The surface covered by this antibody Fv consisted of a long loop, rich in charged and aromatic side chains, and the neighbouring helices of a DUF4177 domain-containing protein from Catenuloplanes.

Target sequence: MATRQSPEEIVATRQVSAGAVLEGRADLRFYHYRHLAVLSDGTVEPERLARLIAAVEHLDAYGWELVTLSPSTDARRLIAILRRRSLG

Starting binder: VH: QVQLQESGAELVRPGASVKLSCKASGYGSNGGEFNWVKQRPGQGLEWIGNIDPYDDKTNYNQKFKDKATLTVDKSSNTAYIQLSSPTSEDSAVYYCTRVPLLHYYWGQGTTLTVSA VL: DIQLTQSPALMSASPGEKVTMTCSASSSVLSLYWYQQKPRSSPKPWIYLASNLESGVPARFSGSGSGTSYSLTISSMEAEDAATYYCQQGDYTSLTFGGGTKLELK

Modelled complex:
């Protein structure tokens, strides 16, 4: 069970994990920035990619559109960069 | 999407314990704390308290600390509020609301009437 | 604890008028929400994070502000906008509601 990502932590880091989003432990109540990073839950593999895409789709329902998908520097994780559409 | 279904209207005598429920369902409905809100006829919104199903931690408005007891059943995704020793001052609509990410979803409200 | 004070408590506007109502916090808040409530109905989420309209909210509505001072504006009043509007702030430890602004059609 993933640790809760508090709204203050997310503001400070500008990122959430896919698991936190899907498991209801990501709290965006203080997040006013236009862009947000969503990280895969560790080393990329079929299940973790599917969870990342599911998290992206979940956030899309709340006004966040996918801008780009990029591997991390060591290519072990995927990073989805989302942008808020301004209309909810 | 996320839906909160509250239990039906209640008519109780003073002193009879009452327990209201709020079931969250739908995609994305898991997560965030359940909040309970009271509204008397013609009055504003009063926060009663919340409970987080993640750790069962509760927070109460001091006004309601000795009136309300909040519980949750994680397996059914259902929150409960129990009101002790109801009086006519407890007659109100009781709303539940939940915030899985950043939007507050609201139930339809449960009308409680306490009559002699 | 943070107190939210809404002003005015009651106002009226004719169709086409610009409406502005305010919500003041006793100390700085990080997020501010607005609700519309009509008689015998539950509060409807209206504006989230101070300035973002909930789905289905007409474009004539806007929200602004930060810190301790927030406002809800209707650029051109319509009959269906007559309602009570509440501001709200909170986090996982508490919620606070303003006392409401009742907007009537003149």
């Amino acid at each position: 069970m993933a640790t809760r990502q508090s709204p203050e932590e997310i503001v400070a880091t500008r990122q959430v994990s896919a698991g936190a989003v899907l498991e209801g432990r990501a709290d965006l109540r203080f997040y006013h920035y236009r862009h947000l990073a969503v990280l895969s839950d560790g080393t990329v593999e079929p299940e973790r990619l599917a969870r990342l895409i599911a998290a992206v789709e979940h956030l899309d329902a709340y006004g966040w559109e996918l801008v780009t998908l990029s591997p991390s520097t060591d290519a072990r994780r995927l990073i989805a960069i989302l942008r808020r559409r301004s209309l909810g | 999407q996320v839906q909160l279904q509250e239990s039906g209207a209640e008519l109780v005598r003073p002193g009879a314990s009452v327990k209201l429920s709020c079931k969250a369902s739908g995609y994305g409905s898991n997560g965030g704390e359940f909040n309970w809100v009271k509204q008397r006829p013609g009055q504003g919104l009063e926060w009663i308290g919340n409970i987080d199903p993640y750790d069962d931690k509760t927070n109460y408005n001091q006004k309601f600390k000795d009136k309300a007891t909040l519980t949750v059943d994680k397996s059914s995704n259902t929150a409960y509020i129990q009101l002790s020793s109801p009086t006519s001052e407890d007659s109100a609509v009781y709303y539940c609301t939940r915030v899985p990410l950043l939007h507050y979803y609201w139930g339809q409200g449960t009308t409680l009437t306490v009559s002699a | 604890d943070i107190q939210l004070t809404q002003s005015p408590a009651l106002m009226s506007a004719s169709p086409g008028e610009k409406v502005t109502m305010t919500c003041s916090a006793s100390s700085s808040v990080l997020s501010l929400y607005w609700y519309q409530q009509k008689p015998r109905s539950s509060p409807k989420p209206w504006i989230y994070l101070a300035s973002n309209l909930e789905s289905g909210v007409p474009a004539r509505f806007s929200g602004s502000g930060s810190g301790t001072s927030y406002s809800l504006t209707i650029s051109s009043m319509e009959a269906e906008d007559a309602a009570t509007y509440y501001c709200q702030q909170g986090d996982y430890t508490s919620l606070t509601f303003g006392g409401g602004t009742k907007l009537e059609l003149k």

All structures and binding effects here were computed, and none were measured. Numbering runs sequentially along each chain. Binder residues are marked heavy or light, and unmarked residues belong to the target. Each variant was built on, and compared with, the best design so far, called the template.

The first variant combined light L30H and D91L. Light L30 had packed on F30 and hydrogen-bonded to H32 through its backbone, while light D91 made a backbone hydrogen bond to R29 and sat near the like-charged E8. Carrying both swaps, the binder was predicted to interact far more weakly. No reliable pose emerged, so the contacts offered no explanation.

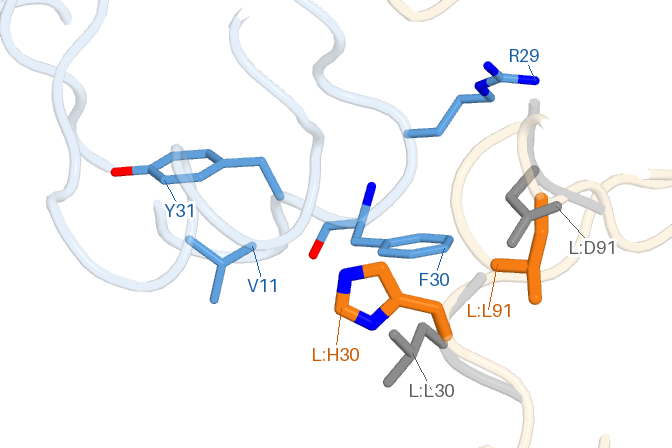
Light L30H and D91L, overlaid on the template's pose near R29, F30 and Y31, with old side chains gray, new ones orange and target residues blue. Only one of the repeated predictions is pictured each time, with dashes for its possible hydrogen bonds; the text follows the consensus of the predictions, so the two can differ.

Heavy N30T replaced an asparagine that only grazed G24. For this variant, expected binding was on par with the template's. The threonine found no steady partner, suggesting that little had depended on this side chain.

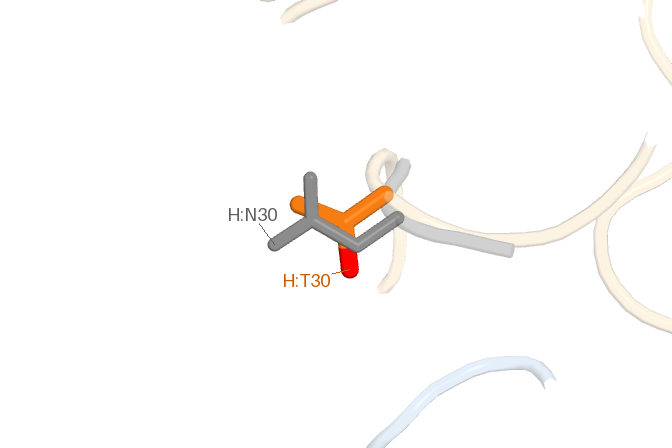
Heavy N30T, with no target residue close enough to draw.

Next, heavy Y27V removed a ring that lay against H58, and light D91A changed the aspartate beside R29 again. Together they made the modelled binding far worse, and the complex could not be placed with confidence. Suspicion fell on light D91, shared with the first variant, but it was never changed alone.

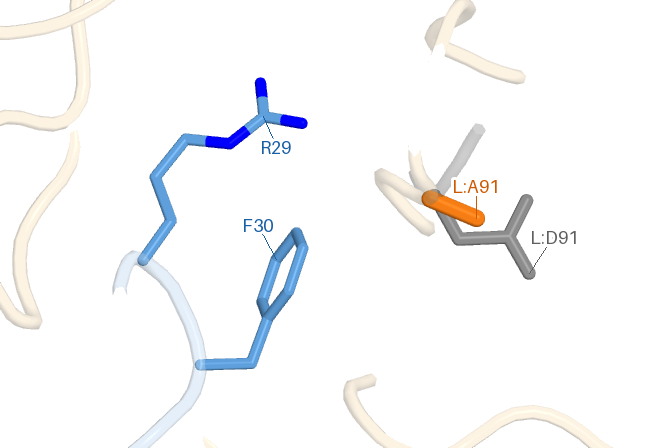
Light D91A beside R29 and F30.

Heavy Y105F took the hydroxyl off a tyrosine that both packed on Y62 and hydrogen-bonded to it. Once it was introduced, the binder was predicted to be neither tighter nor weaker. The ring still rested on Y62, so the hydrogen bond appeared dispensable.

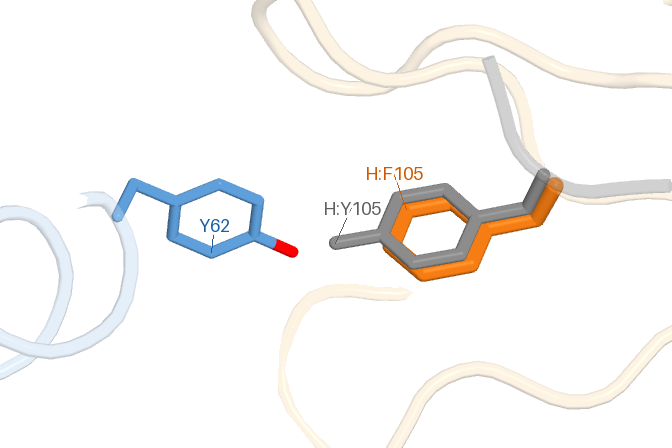
Heavy Y105F next to Y62.

Heavy G28T added a side chain where glycine had brushed H58. With it, the modelled grip stayed about the same. The threonine packed on H58 and Y62 and hydrogen-bonded to the latter, yet these contacts brought no evident benefit.

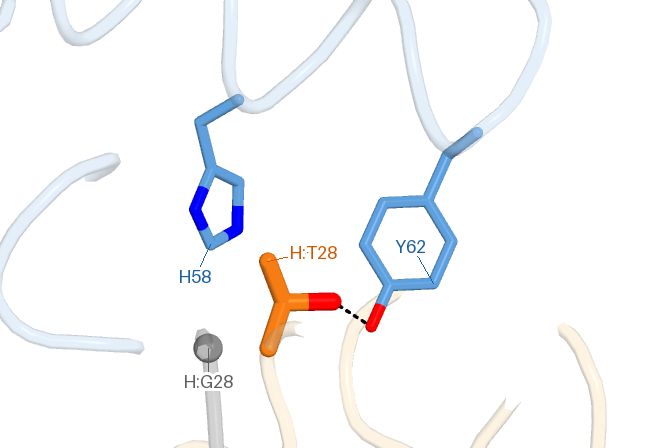
Heavy G28T with H58 and Y62.

Heavy L102D put a carboxylate in place of a CDR-H3 leucine that packed on L28. The swap was expected to strengthen the complex greatly, and the variant became the template. The aspartate kept the L28 contact and formed a salt bridge with R84, probably the main gain, since leucine could offer that arginine no countercharge. Elsewhere, heavy P100 settled onto Y62, and heavy Y27 and N30 gained hydrogen bonds to the target backbone.

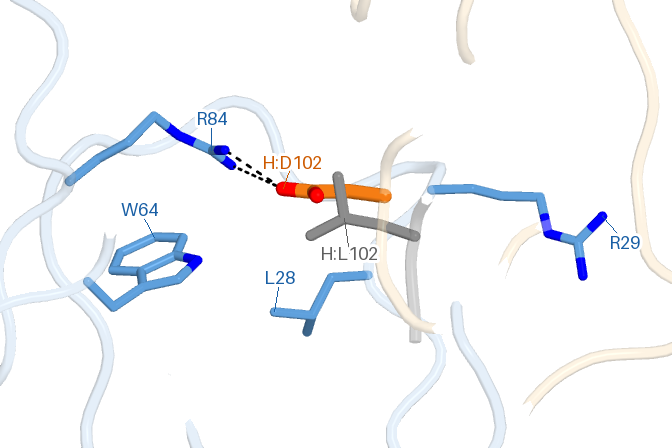
Heavy L102D among L28, R29, W64 and R84.

Heavy E33W and light N52Y then came together. The glutamate had formed a salt bridge with R29, whereas the asparagine had no steady contact. This pair gave a predicted interaction far weaker than the template's. The tyrosine reached R84, but the tryptophan merely skimmed R4, and heavy Y27 and G28 lost backbone bonds to Y62. Losing the R29 salt bridge was a plausible cause, though neither swap was isolated.

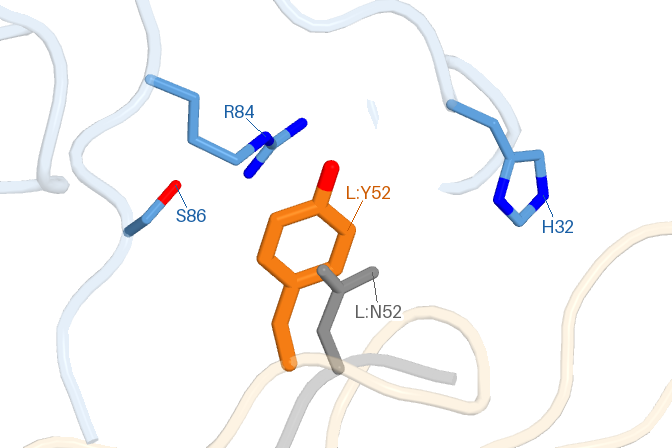
Light N52Y near H32, R84 and S86.

Light L49D was paired with light Y92W. The leucine had lain across R29, F30, Y31 and H32, while the tyrosine hardly reached R29. Binding was expected to be far weaker for this variant. The aspartate retained only H32, with a hydrogen bond, and the tryptophan packed on P7. A carboxylate was probably a poor substitute for broad nonpolar cover of the loop, although the tryptophan may have contributed.

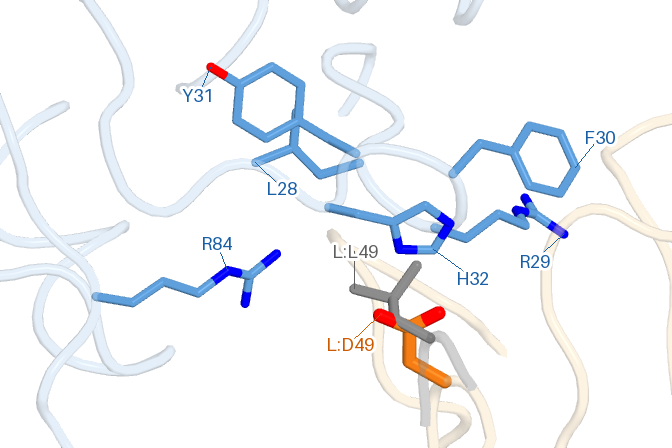
Light L49D alongside the target loop from L28 to H32, and R84.

Heavy D52Y and light S31R changed two small polar residues. In this template the aspartate paired with R25, and the serine packed on F30 and hydrogen-bonded to the R29 backbone. The swaps made the computed binding far worse and left no trustworthy pose. Removing an acid and adding a base may both have been unwelcome on this arginine-rich surface.

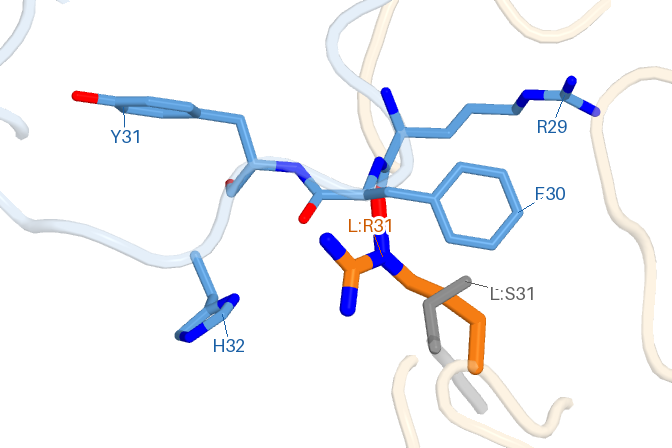
Light S31R by R29, F30, Y31 and H32.

Light G90D replaced a glycine in marginal contact with R29 and F30. With the aspartate in place, the binder became weaker in the prediction. It did form a salt bridge with R29, but heavy Y104 lost its hydrogen bond to that arginine, and heavy Y27 lost those to H58 and Y62. The new acid may have disturbed an arginine that already had good partners.

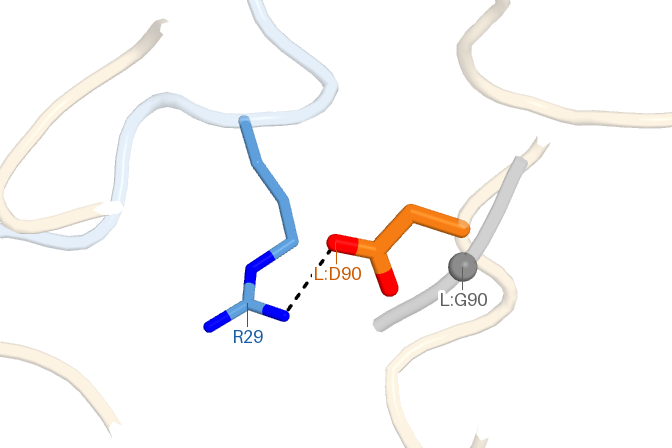
Light G90D and R29.

Heavy Y54S removed a ring that packed on R25, and light Y92H altered the tyrosine at the edge of R29. With both, the binder was predicted to grip less well. The serine made no lasting contact, the histidine only brushed R4 and R29, and several hydrogen bonds disappeared elsewhere. Uncovering R25 was a likely cost, though inseparable from the second swap.

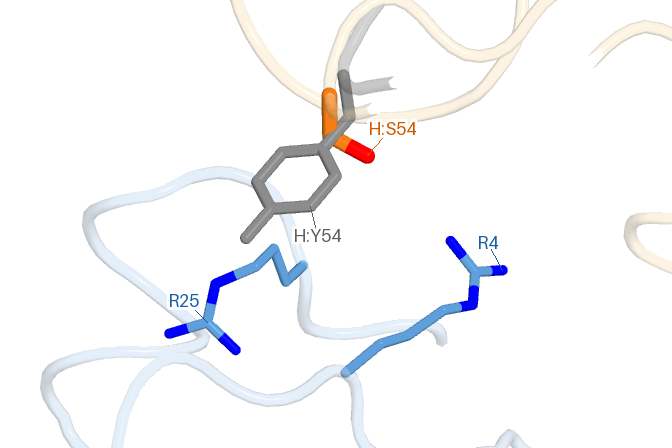
Heavy Y54S near R4 and R25.

Heavy P100H exchanged the proline resting on Y62. This swap was expected to strengthen the complex, and it joined heavy L102D in the template. The histidine packed on both H58 and Y62 and hydrogen-bonded to H58. A polar ring seemed to suit this pair of helix residues, enough to outweigh the loss of heavy Y105's packing on Y62 and of heavy L101's backbone bond to R29.

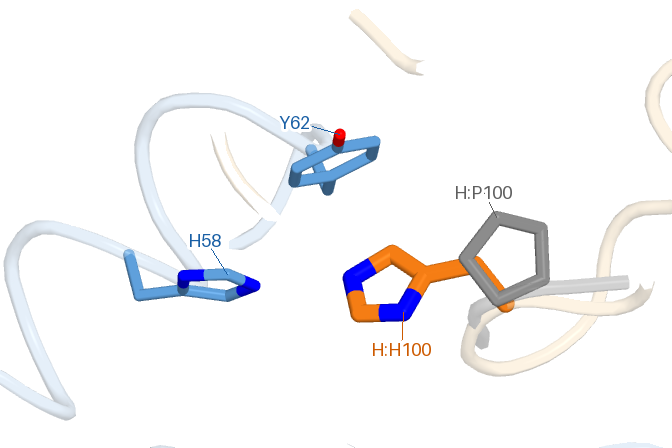
Heavy P100H with H58 and Y62.

Heavy G31K put a long, charged side chain where glycine had skirted E23 and G24. The resulting interaction was computed to be weaker than the template's. The lysine packed on G24 and H58 and hydrogen-bonded to the L22 backbone, but formed no salt bridge, and heavy V2 lost its bond to Y62. Perhaps this turn needed glycine's flexibility.

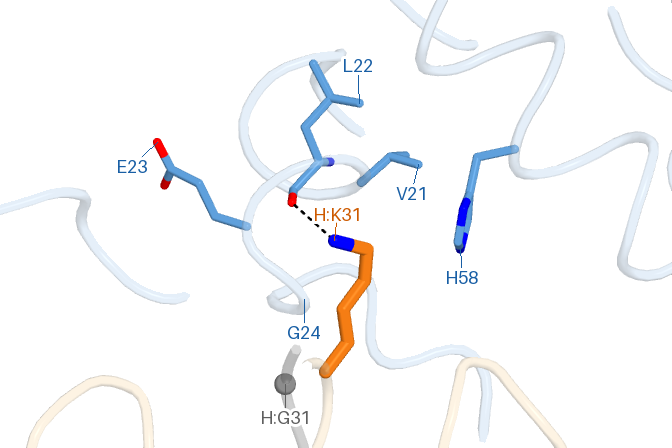
Heavy G31K near L22, E23, G24 and H58.

Heavy G28Y revisited the glycine lying lightly against H58 and Y62. Expected binding was level with the template's. The tyrosine spread over L22, E23, G24 and H58 and hydrogen-bonded to H58. As with threonine, the position seemed to tolerate added contact without rewarding it.

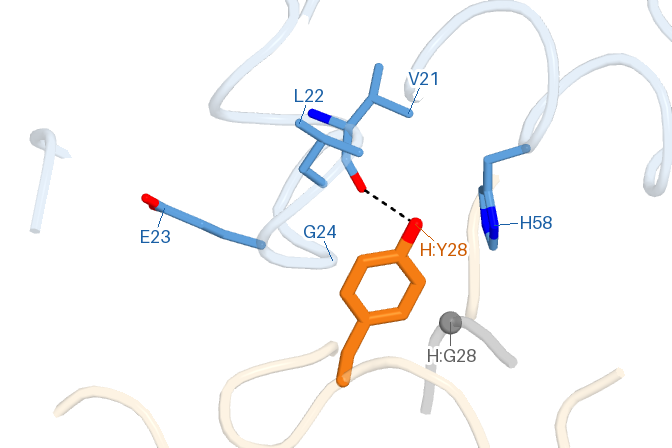
Heavy G28Y near L22, E23, G24 and H58, with the template overlaid on the new pose.

Heavy L101I was combined with light Y92K. The leucine had nestled among A26, L28, L59 and Y62, backbone-bonded to L28, while the tyrosine grazed R4, P7 and R29. The pair made no appreciable difference to predicted binding. Isoleucine kept most of the packing and added a backbone bond to R29. The lysine paired with D27 but approached R4 and R29, so attraction and repulsion may have cancelled.

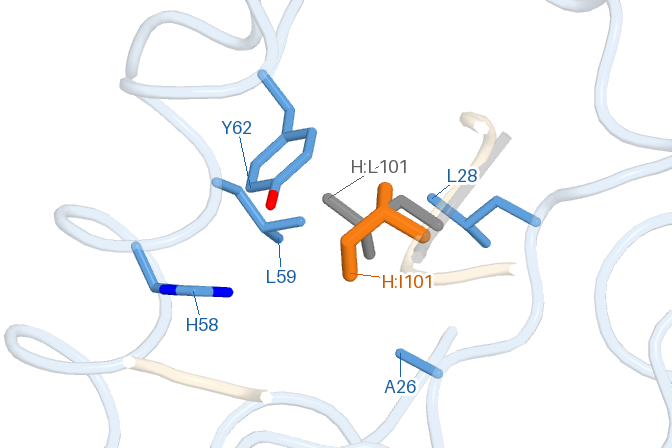
Heavy L101I among A26, L28, L59 and Y62.

Light S31Y enlarged the serine that touched F30 and bonded to the R29 backbone. Once it was made, the modelled binder became weaker. The tyrosine packed on F30 and H32 and hydrogen-bonded to H32, but the R29 bond was gone. Light L30 also lost its bond to H32, and light L49 its packing on F30 and Y31, suggesting that the ring crowded its neighbours.

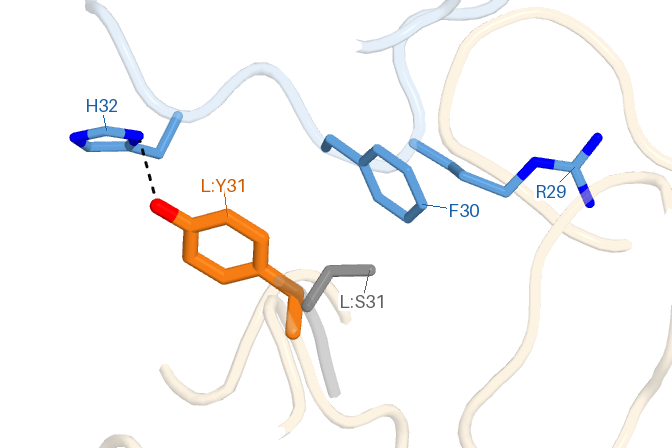
Light S31Y beside R29, F30 and H32.

Heavy G32R came with light N52R. The glycine had shared a backbone hydrogen bond with G24, and the asparagine had no steady partner. With both arginines, the binder was predicted to grip better, and they were kept. Heavy R32 formed a salt bridge with D27 and bonded to the R25 backbone, while light R52 bonded to the H32 backbone and packed on R84. These contacts apparently outweighed nearby positive charges on R25, R29 and R84, though the credit could not be divided.

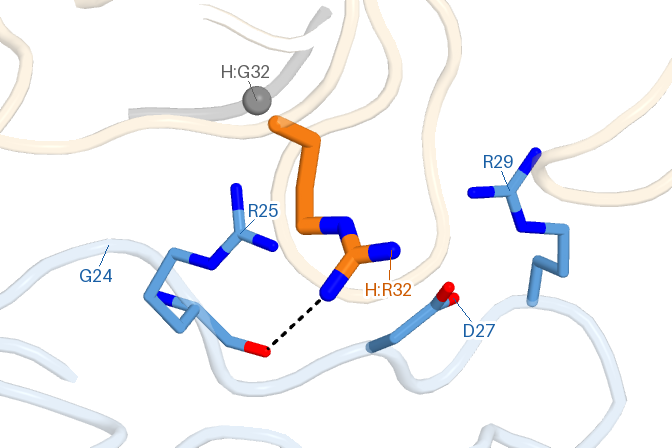
Heavy G32R among G24, R25, D27 and R29.

That variant was the best overall, carrying heavy G32R, P100H and L102D and light N52R. Its modelled interface was confident, and its predicted binding was far better than the starting design's.

Final binder: VH: QVQLQESGAELVRPGASVKLSCKASGYGSNGREFNWVKQRPGQGLEWIGNIDPYDDKTNYNQKFKDKATLTVDKSSNTAYIQLSSPTSEDSAVYYCTRVHLDHYYWGQGTTLTVSA VL: DIQLTQSPALMSASPGEKVTMTCSASSSVLSLYWYQQKPRSSPKPWIYLASRLESGVPARFSGSGSGTSYSLTISSMEAEDAATYYCQQGDYTSLTFGGGTKLELK

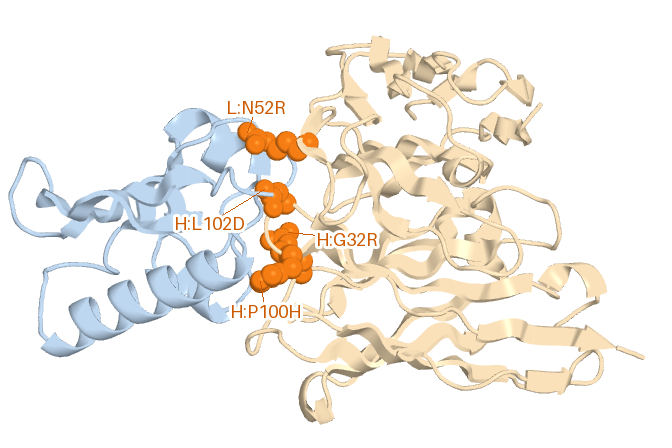
The final complex, with the target pale blue, the binder pale orange and the changed side chains as orange spheres.

The predictions favored a binder that held the loop from R25 to H32 while reaching H58, Y62 and R84. The clearest preferences were an acid at heavy 102 for R84, a histidine at heavy 100 for H58 and Y62, a small polar residue at light 31, and glycine over a charged side chain at heavy 31 and light 90. Paired swaps suggested, less firmly, keeping acids at heavy 33 and 52 for R29 and R25, an aromatic at heavy 54, aliphatic side chains at heavy 101 and light 49, and light L30 and D91. Arginines at heavy 32 and light 52, able to reach the loop's backbone, were favored together. The things to avoid were bulk at light 31, an extra acid crowding R29 and, probably, stripping the target's arginines of their partners, while added contact at heavy 28 earned no predicted gain.